Target: DUF2922 domain-containing protein from Bhargavaea ginsengi, possibly one domain of a longer chain: MNQTLELVFKTAGGKRMTLTVDKPREGLTEAEVRQAMDEVIASGVFGTDGHPAESAEAARIVSRGVTDIITA
Starting binder, a nanobody, numbered here straight along the chain: QVQLQESGGGLEQPGGSLRLSCATSGVDDDINSIGWYRQAPGKQRELVATFLTGDMIAYADFVEGRFTISRDNAKNTVYLQMNGLRPEDTAVYYCHAFIRDRRTGEKGNYWGQGTQVTVSS

Predicted structure:
Amino acid sequence: MNQTLELVFKTAGGKRMTLTVDKPREGLTEAEVRQAMDEVIASGVFGTDGHPAESAEAARIVSRGVTDIITA
Amino acid sequence: QVQLQESGGGLEQPGGSLRLSCATSGVDDDINSIGWYRQAPGKQRELVATFLTGDMIAYADFVEGRFTISRDNAKNTVYLQMNGLRPEDTAVYYCHAFIRDRRTGEKGNYWGQGTQVTVSS
């Protein structure tokens, strides 16, 4: 399964910043995700364009599926 | 007295590989995040790869699957395996840890001194 978890933040400069978590653990809870995002914000070292992440906007699982219509 | 010591930088050709190491010491609490940042001359320091709380691993988009972060808890060491090196990867690479003191809740950011990675054009 090709899954990623996107952690989306708003920055102090009014832009968005996304951290991409590779192959998120099965059974990852909302509480665990919220905790990680809060820690990203609390550290102050994650950001874009010199503006640190200020608040959590969204967290989502992204999956890519492929169904071949033509096979060799 | 949390200390982070990077090693493994050097000069490489495009397409080459390096493995960076970050040895940690003086840590009595669980590390909340630990990973790698880089800073090229004239640019802002930027995330490369990091462990987050909950055993999550995040990578910057520019990594494009070329770098892998890992750790050996028995050696208190975090690694960055860098493959497919490009000239734009040239930078000083820093280890960073975020640690919350479990007794006080006080937050600390800790940085190593950096290790130079140079990829010739």
């Amino acid at each position: 399964m090709n899954q990623t978890l996107e952690l989306v933040f708003k920055t102090a400069g009014g832009k968005r910043m996304t951290l991409t978590v590779d192959k998120p653990r099965e059974g990852l809870t909302e509480a665990e995700v919220r905790q990680a995002m809060d820690e990203v914000i609390a550290s102050g070292v994650f950001g874009t364009d010199g503006h640190p992440a200020e608040s959590a906007e969204a967290a989502r699982i992204v999956s890519r599926g492929v169904t071949d219509i033509i096979t060799a | 007295q949390v200390q982070l010591q990077e090693s493994g930088g050097g000069l490489e050709q495009p397409g080459g590989s390096l493995r960076l190491s970050c040895a940690t010491s003086g840590v009595d609490d669980d590390i909340n995040s630990i990973g790698w940042y880089r800073q090229a001359p004239g640019k802002q320091r930027e995330l490369v790869a990091t462990f987050l709380t909950g055993d999550m691993i995040a990578y910057a988009d520019f990594v494009e699957g070329r770098f892998t972060i890992s750790r050996d808890n028995a050696k208190n060491t975090v690694y960055l395996q860098m493959n497919g090196l490009r000239p734009e990867d040239t930078a000083v690479y820093y280890c960073h840890a975020f640690i919350r003191d479990r007794r006080t809740g006080e937050k600390g950011n800790y940085w190593g001194q950096g290790t130079q990675v140079t990829v010739s054009s």

Everything said below about structure or binding is a computed prediction; none of it was measured in a laboratory.

### Design 1: Met56→Ile

Met56 sits in the binder's second binding loop, CDR2. In the starting complex its long, flexible side chain lay among the target's Val21, Leu28, Val33 and Ala36, a largely greasy patch.

The modeled complex suggested that Met56→Ile, versus the incumbent, loosened binding to the target. Ile56 kept Val21 and Leu28 but no longer reached Val33 or Ala36, and the neighboring Ile57 lost its backbone hydrogen bond with the target's Asp22. The shorter side chain probably filled the patch less well. The starting binder remained the incumbent.

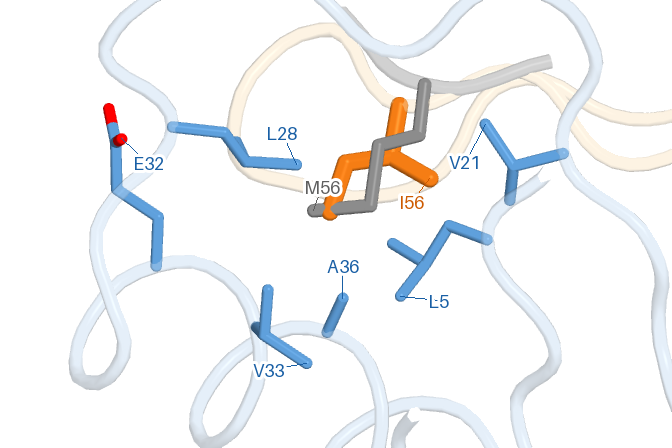
Met56→Ile, with the old side chain in gray, the new one in orange and the target's Leu5, Val21, Leu28, Glu32, Val33 and Ala36 in blue. Only one of the repeated predictions is pictured each time, with dashes for its possible hydrogen bonds; the text follows the consensus of the predictions, so the two can differ.

### Design 2: Tyr59→Met

Tyr59, also in CDR2, lay near the edge of the contact area, where it made only light contact with the target's Thr20 and Asp22. The mutation swapped its aromatic ring for a flexible, nonpolar chain.

In the presence of Tyr59→Met, predicted binding to the target appeared unaffected. Met59 formed a hydrogen bond with Thr20, backbone to backbone, while Ile57 lost its similar bond with Asp22. One plausible reading is that the gain and the loss offset each other. The incumbent stayed in place.

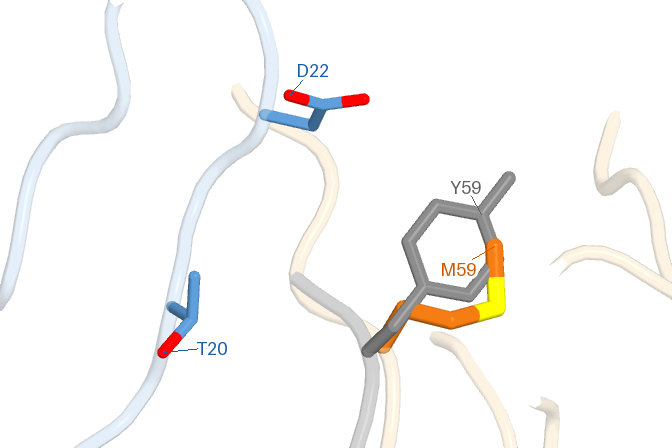
Tyr59→Met beside the target's Thr20 and Asp22.

### Design 3: Asn32→Leu

Asn32 belongs to the first binding loop, CDR1. Its polar side chain rested against the target's Glu39, which also formed a salt bridge with the binder's Arg100.

After Asn32→Leu, the predicted affinity for the target was higher. Leu32 still lay against Glu39. Around it, Arg100 gave up its salt bridge and Lys107 made one with the same glutamate, while Leu52 lost contact with Phe46 and Thr53 with Ala36. The tally of contacts doesn't clearly explain the gain, though a nonpolar side chain may simply have been easier to bury here than asparagine. This design became the new incumbent.

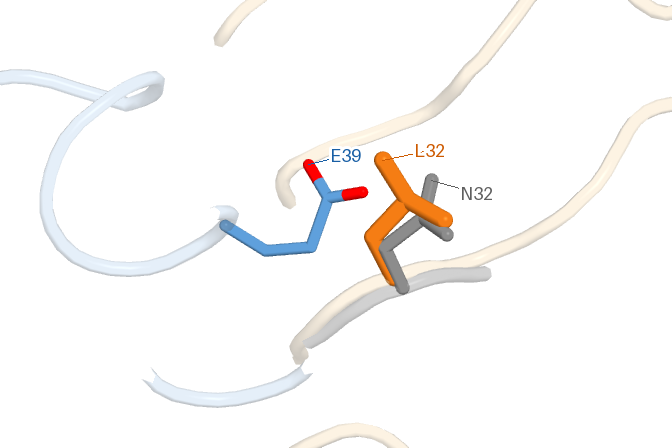
Asn32→Leu beside the target's Glu39.

### Design 4: Ile57→Phe and Arg100→Tyr

This design carried two mutations. Ile57, in CDR2, held a backbone hydrogen bond with the target's Asp22. Arg100, in the third loop, CDR3, had no steady contact with the target in the new incumbent.

The modeled complex suggested that the pair, versus the incumbent, loosened binding to the target. Phe57 kept the backbone bond and also lay against Asp22, Tyr100 still had no steady partner, and two framework residues gained contacts: Tyr37 with Phe46 and Leu47 with Leu19. Nothing in those contacts accounts for the loss, and neither mutation was tried alone. The incumbent was kept.

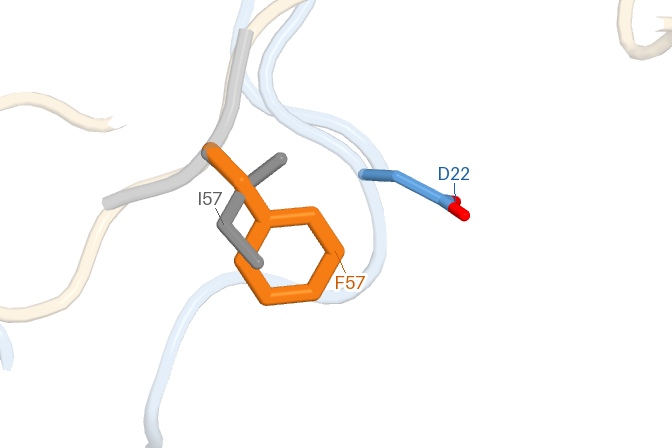
Ile57→Phe, one of this design's two mutations, beside the target's Asp22.

### Design 5: His96→Tyr and Phe98→Leu

Both mutations fell in CDR3. His96 rested against the target's Val45, while Phe98 spread across Glu39, Ala42 and Ser43.

In the presence of the two mutations, predicted binding to the target appeared diminished. Tyr96 moved from Val45 to Ser43, and Leu98 held on to Glu39 alone. Lys107 also lost its salt bridge with Glu39, although Leu47, Leu52 and Thr53 each picked up a contact elsewhere. Leucine's smaller surface may have contributed, but this design can't separate the two changes. The incumbent carried on.

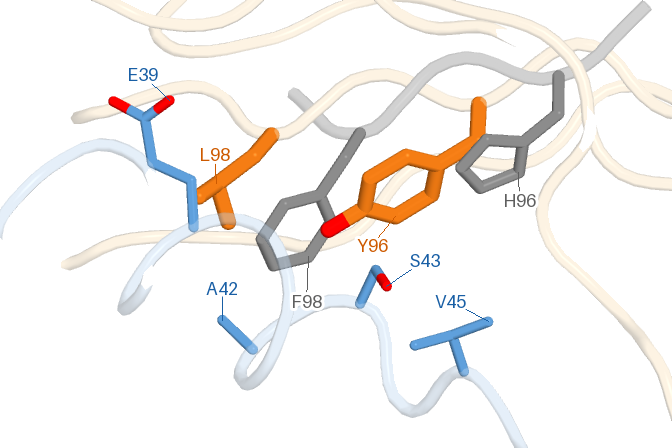
His96→Tyr and Phe98→Leu beside the target's Glu39, Ala42, Ser43 and Val45.

### Design 6: Ile99→Val

Ile99 is next door to Phe98 in CDR3, yet it had no steady contact with the target. The mutation trimmed it slightly and kept it nonpolar.

After Ile99→Val, the predicted affinity for the target was about the same. Val99 had no steady contact either, which fits a small change made away from the interface. The incumbent was unchanged.

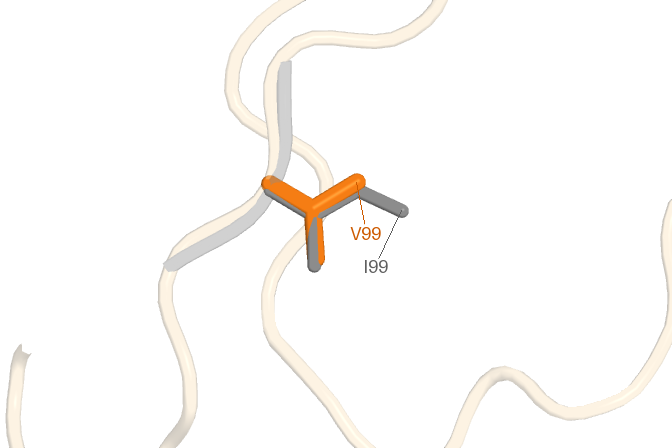
Ile99→Val, with no target residue close enough to be drawn.

### Design 7: Thr53→Ser

Thr53, in CDR2, lightly brushed the target's Gln35, Ala36 and Glu39. Serine keeps the hydroxyl group and drops a methyl.

The modeled complex suggested that Thr53→Ser, versus the incumbent, did not noticeably change binding to the target. Ser53 formed a hydrogen bond with Glu39, but Met56 lost its contact with Ala36 and Lys107 its salt bridge with Glu39. The new bond may have been offset by those losses. The incumbent stayed.

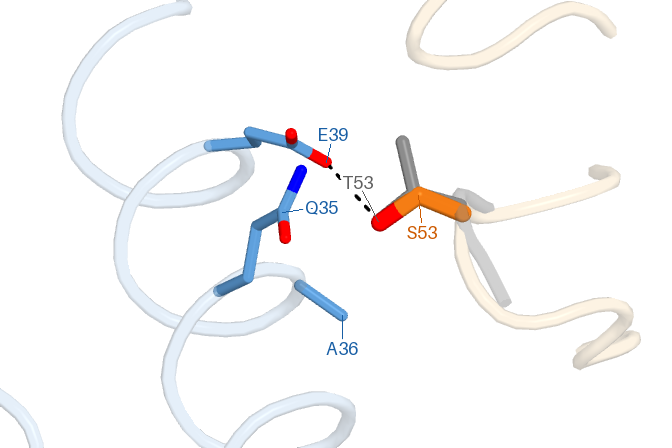
Thr53→Ser beside the target's Gln35, Ala36 and Glu39.

### Design 8: Phe98→Val

Phe98 came up again, this time on its own. In the incumbent its ring still covered Glu39, Ala42 and Ser43 of the target.

In the presence of Phe98→Val, predicted binding to the target appeared strongly diminished. Val98 only grazed Ser43. Thr53 gained a hydrogen bond and closer contact with Glu39, but Lys107 lost its salt bridge there. Valine was probably too small to cover the surface that the phenylalanine ring had filled. The incumbent held.

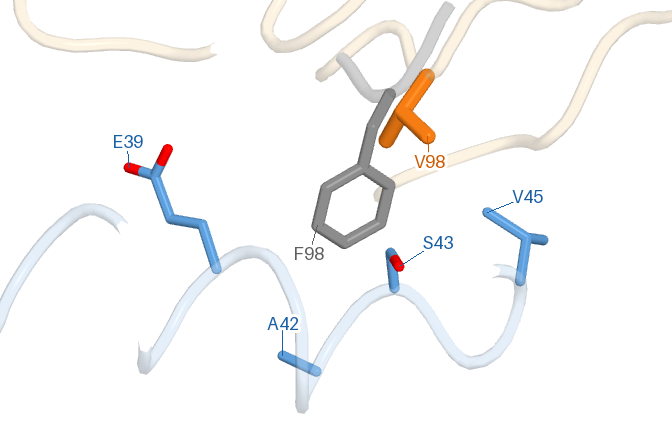
Phe98→Val beside the target's Glu39, Ala42, Ser43 and Val45.

### Design 9: Leu52→Gln

Leu52 sits in CDR2, with its nonpolar side chain against the target's Val40. Glutamine is similar in length but ends in a polar amide.

After Leu52→Gln, the predicted affinity for the target was far lower. The model could not place Gln52 with any certainty, so no contact can be credited to it. A polar group was likely a poor partner for a surface that had suited leucine. The incumbent was retained.

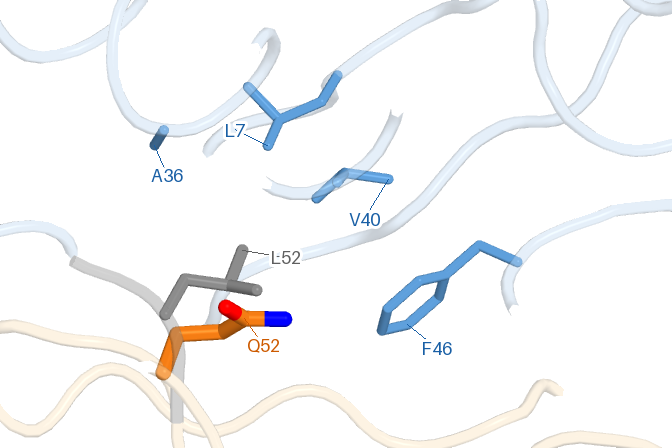
Leu52→Gln beside the target's Leu7, Ala36, Val40 and Phe46.

### Design 10: Asp55→Gly

Asp55 lies at the turn of CDR2 and had no steady contact with the target. Glycine removed its side chain and its negative charge.

The modeled complex suggested that Asp55→Gly, versus the incumbent, left binding to the target about the same. Gly55 touched nothing steadily either, so the interface had little to lose. The incumbent did not change.

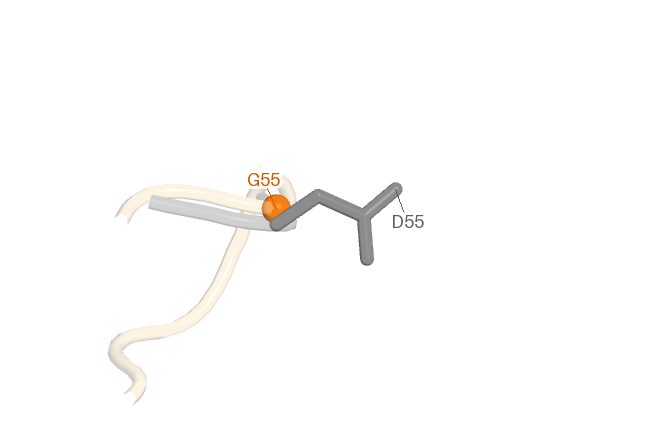
Asp55→Gly, with no target residue close enough to be drawn.

### Design 11: Gly54→Glu and Asn109→Asp

Gly54, in CDR2, only skimmed the target's Arg25 and Leu28. Asn109, in CDR3, used its side chain to hydrogen-bond to the backbone of Ser43. The two mutations together added two negative charges.

In the presence of both, predicted binding to the target appeared severely diminished. Glu54 found no steady contact, and Asp109 lost the bond to Ser43 and lay against Val45 instead. Nearby, Asp55 gained a salt bridge with Arg25, and Leu52 gained contacts with Leu19 and Phe46. The lost hydrogen bond is a reasonable suspect, but neither mutation was isolated. The incumbent survived.

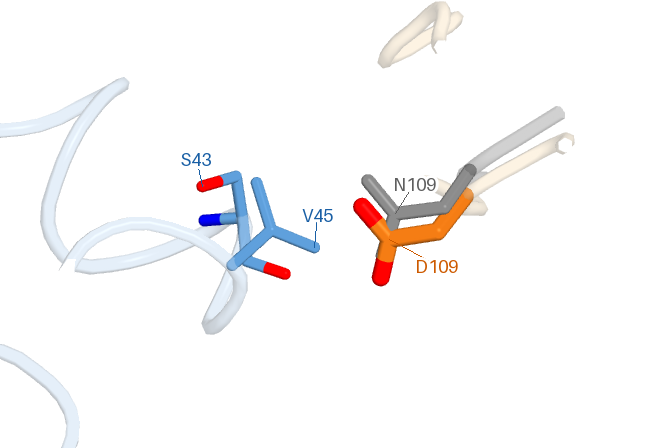
Asn109→Asp, one of this design's two mutations, beside the target's Ser43 and Val45.

### Design 12: Tyr59→Glu

In the incumbent, Tyr59 shared a backbone hydrogen bond with the target's Thr20 and rested against Asp22. Glutamate brought a negative charge close to that aspartate.

After Tyr59→Glu, the predicted affinity for the target was about the same. Glu59 kept only a faint contact with Thr20. That so much contact could go without a predicted penalty suggests this position contributed little. The incumbent remained.

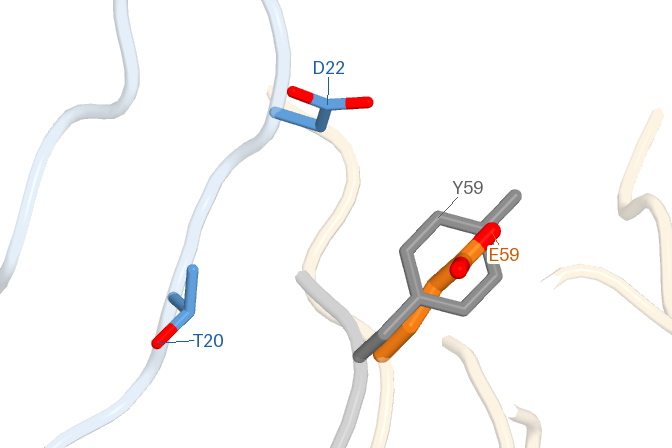
Tyr59→Glu beside the target's Thr20 and Asp22.

### Design 13: Ile57→Leu and Tyr59→Leu

Two CDR2 residues became leucine together. Ile57 held its backbone bond with Asp22, while Tyr59 had its backbone bond with Thr20 and its contact with Asp22.

The modeled complex suggested that the pair, versus the incumbent, made no real difference to binding. Both leucines reproduced the contacts of the residues they replaced. Backbone bonds don't directly depend on side-chain identity, which may explain the tolerance. The incumbent was kept.

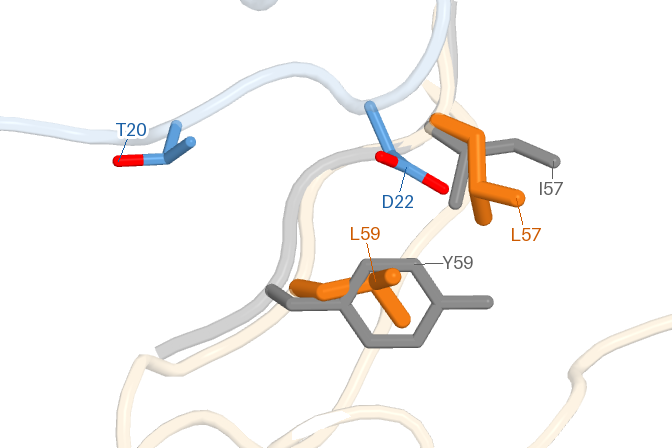
Ile57→Leu and Tyr59→Leu beside the target's Thr20 and Asp22.

### Design 14: Leu52→Asn

Leu52 was tested again, still resting against the target's Val40. Asparagine is both shorter than glutamine and polar.

In the presence of Leu52→Asn, predicted binding to the target appeared greatly diminished. As with glutamine, the new side chain had no reliable modeled position. Polarity again looks like the likely problem. The incumbent stayed.

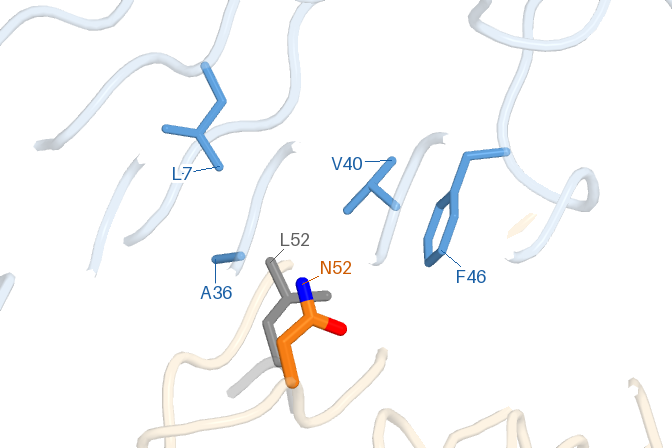
Leu52→Asn beside the target's Leu7, Ala36, Val40 and Phe46.

### Design 15: Ser33→Ile

Ser33, in CDR1, was a small polar residue with only a slight contact with the target's Phe46. Isoleucine is much larger and nonpolar.

After Ser33→Ile, the predicted affinity for the target was higher. Ile33 reached Glu39, Val40 and Phe46. The added nonpolar surface probably suited Val40 and Phe46 in particular. This design became the incumbent, carrying both Leu32 and Ile33.

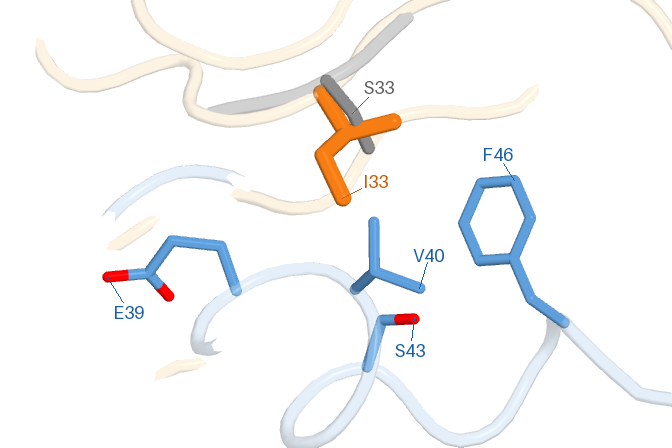
Ser33→Ile beside the target's Glu39, Val40, Ser43 and Phe46.

### Design 16: Leu32→Met

Leu32, gained earlier, rested against the target's Glu39. Methionine is also nonpolar, but more flexible.

The modeled complex suggested that Leu32→Met, versus the incumbent, did not change binding to the target appreciably. Met32 kept the contact with Glu39. Thr53 gained a hydrogen bond with that residue, and Lys107 lost its salt bridge there. The similar character of the two side chains fits the result. The incumbent kept Leu32.

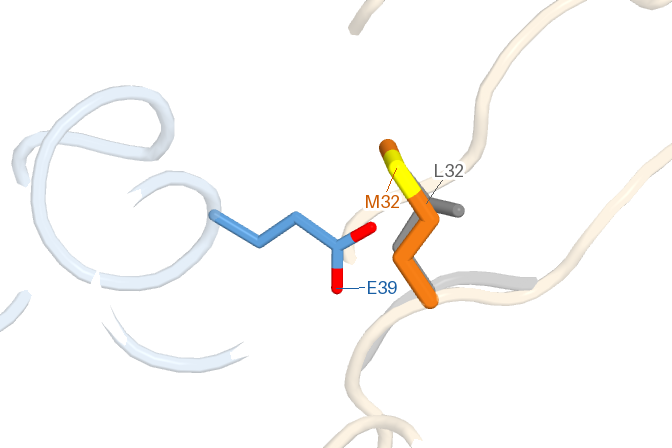
Leu32→Met beside the target's Glu39.

### Design 17: Tyr59→Lys

Tyr59 rested against the target's Asp22 in this incumbent. Lysine offered a positive charge near that acidic residue.

In the presence of Tyr59→Lys, predicted binding to the target appeared unaffected. Lys59 made a backbone hydrogen bond with Thr20 but no salt bridge with Asp22, and Ile57 lost its own backbone bond there. The hoped-for charge pairing never appeared in the model, so there was no clear source of gain. The incumbent stood.

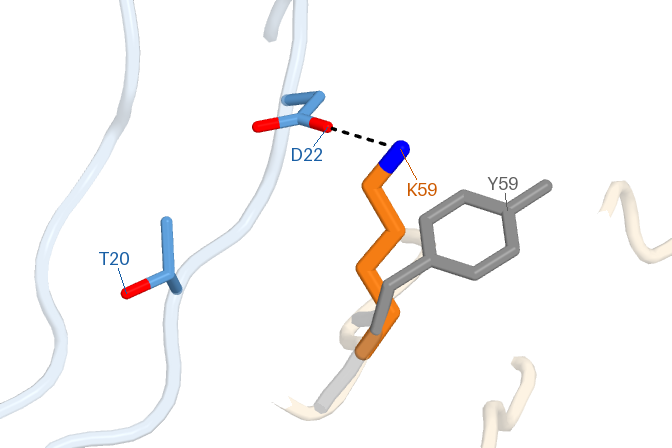
Tyr59→Lys beside the target's Thr20 and Asp22.

### Design 18: Asp29→Gly and Thr53→Ser

Asp29, in CDR1, had no steady contact with the target. Thr53 rested against Gln35 and Ala36. Both were changed at once.

After the two mutations, the predicted affinity for the target was higher. Gly29 still touched nothing steadily. Ser53 kept Ala36 and hydrogen-bonded with Glu39, while Met56 lost Ala36 and Lys107 its salt bridge. Thr53→Ser alone had made little difference in an earlier incumbent, so Asp29→Gly, or the combination, may matter, but the contacts don't settle it. This design became the incumbent.

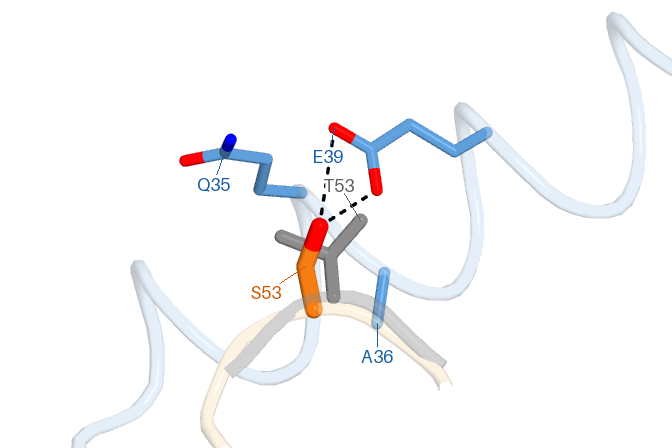
Thr53→Ser, one of this design's two mutations, beside the target's Gln35, Ala36 and Glu39.

### Design 19: Leu52→Tyr

Leu52 still lay against the target's Val40. Tyrosine brought a large aromatic ring to the position.

The modeled complex suggested that Leu52→Tyr, versus the incumbent, greatly loosened binding to the target. Tyr52 reached Leu7, Val21 and Ala36, and Asp55 gained a salt bridge with Arg25. In return, Ile33 lost Val40, Ser53 lost its bond with Glu39, and Ile57 lost its backbone bond with Asp22. The bulkier ring probably disturbed its neighbors. The incumbent was not replaced.

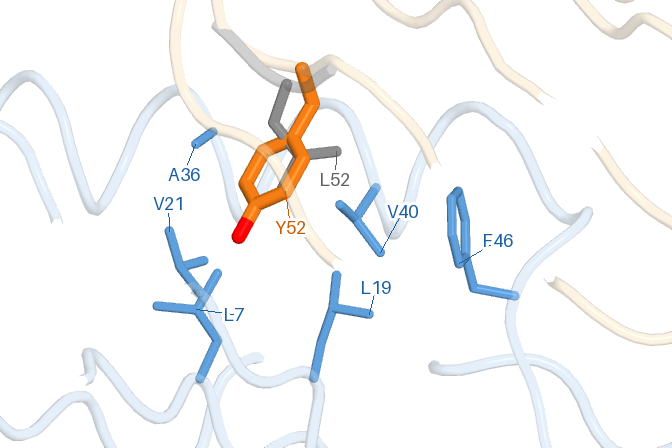
Leu52→Tyr beside the target's Leu7, Leu19, Val21, Ala36, Val40 and Phe46.

### What this target wants from a binder

The best design overall was the one with Gly29, Leu32, Ile33 and Ser53, predicted to bind far better than the starting binder: QVQLQESGGGLEQPGGSLRLSCATSGVDGDILIIGWYRQAPGKQRELVATFLSGDMIAYADFVEGRFTISRDNAKNTVYLQMNGLRPEDTAVYYCHAFIRDRRTGEKGNYWGQGTQVTVSS

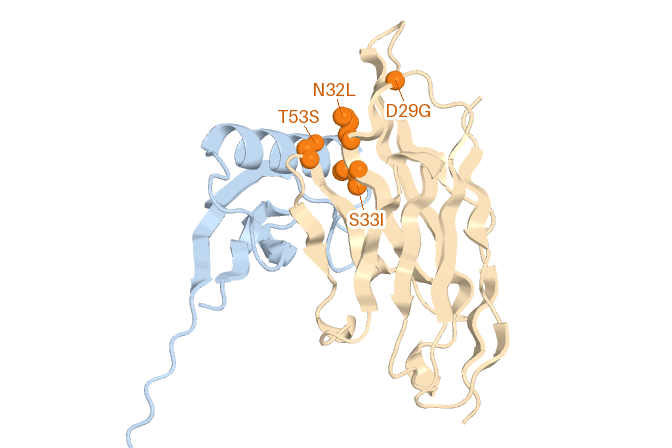
The whole final complex, with the target in pale blue, the binder in pale orange and the side chains that differ from the start as orange spheres.

The predictions favored a nonpolar core facing the target's Val40 and Phe46, with side chains that fit closely. Position 52 was the strictest: leucine outdid glutamine, asparagine and tyrosine, so both polarity and bulk are best avoided there. Position 98 favored phenylalanine. Valine was far worse, and leucine did poorly too, though only alongside a change at 96.

In CDR1, position 32 favored leucine or methionine over asparagine, and position 33 favored isoleucine over serine. Position 56 favored methionine over the shorter isoleucine.

Other positions were more forgiving. Position 59 accepted methionine, glutamate, lysine and, together with Leu57, leucine. Position 53 worked with threonine or serine. Changes at 55 and 99, away from the target, made little difference. Asn109 is worth keeping for its bond to Ser43, though its value was never tested alone, and the benefit of Gly29 is equally unproven.

A final caution concerns single polar contacts. The Lys107 salt bridge with Glu39 disappeared in designs that fared better, the same and worse, so it was a poor guide by itself. For this target, the predictions favor securing the nonpolar fit first and treating polar contacts at the edge as secondary.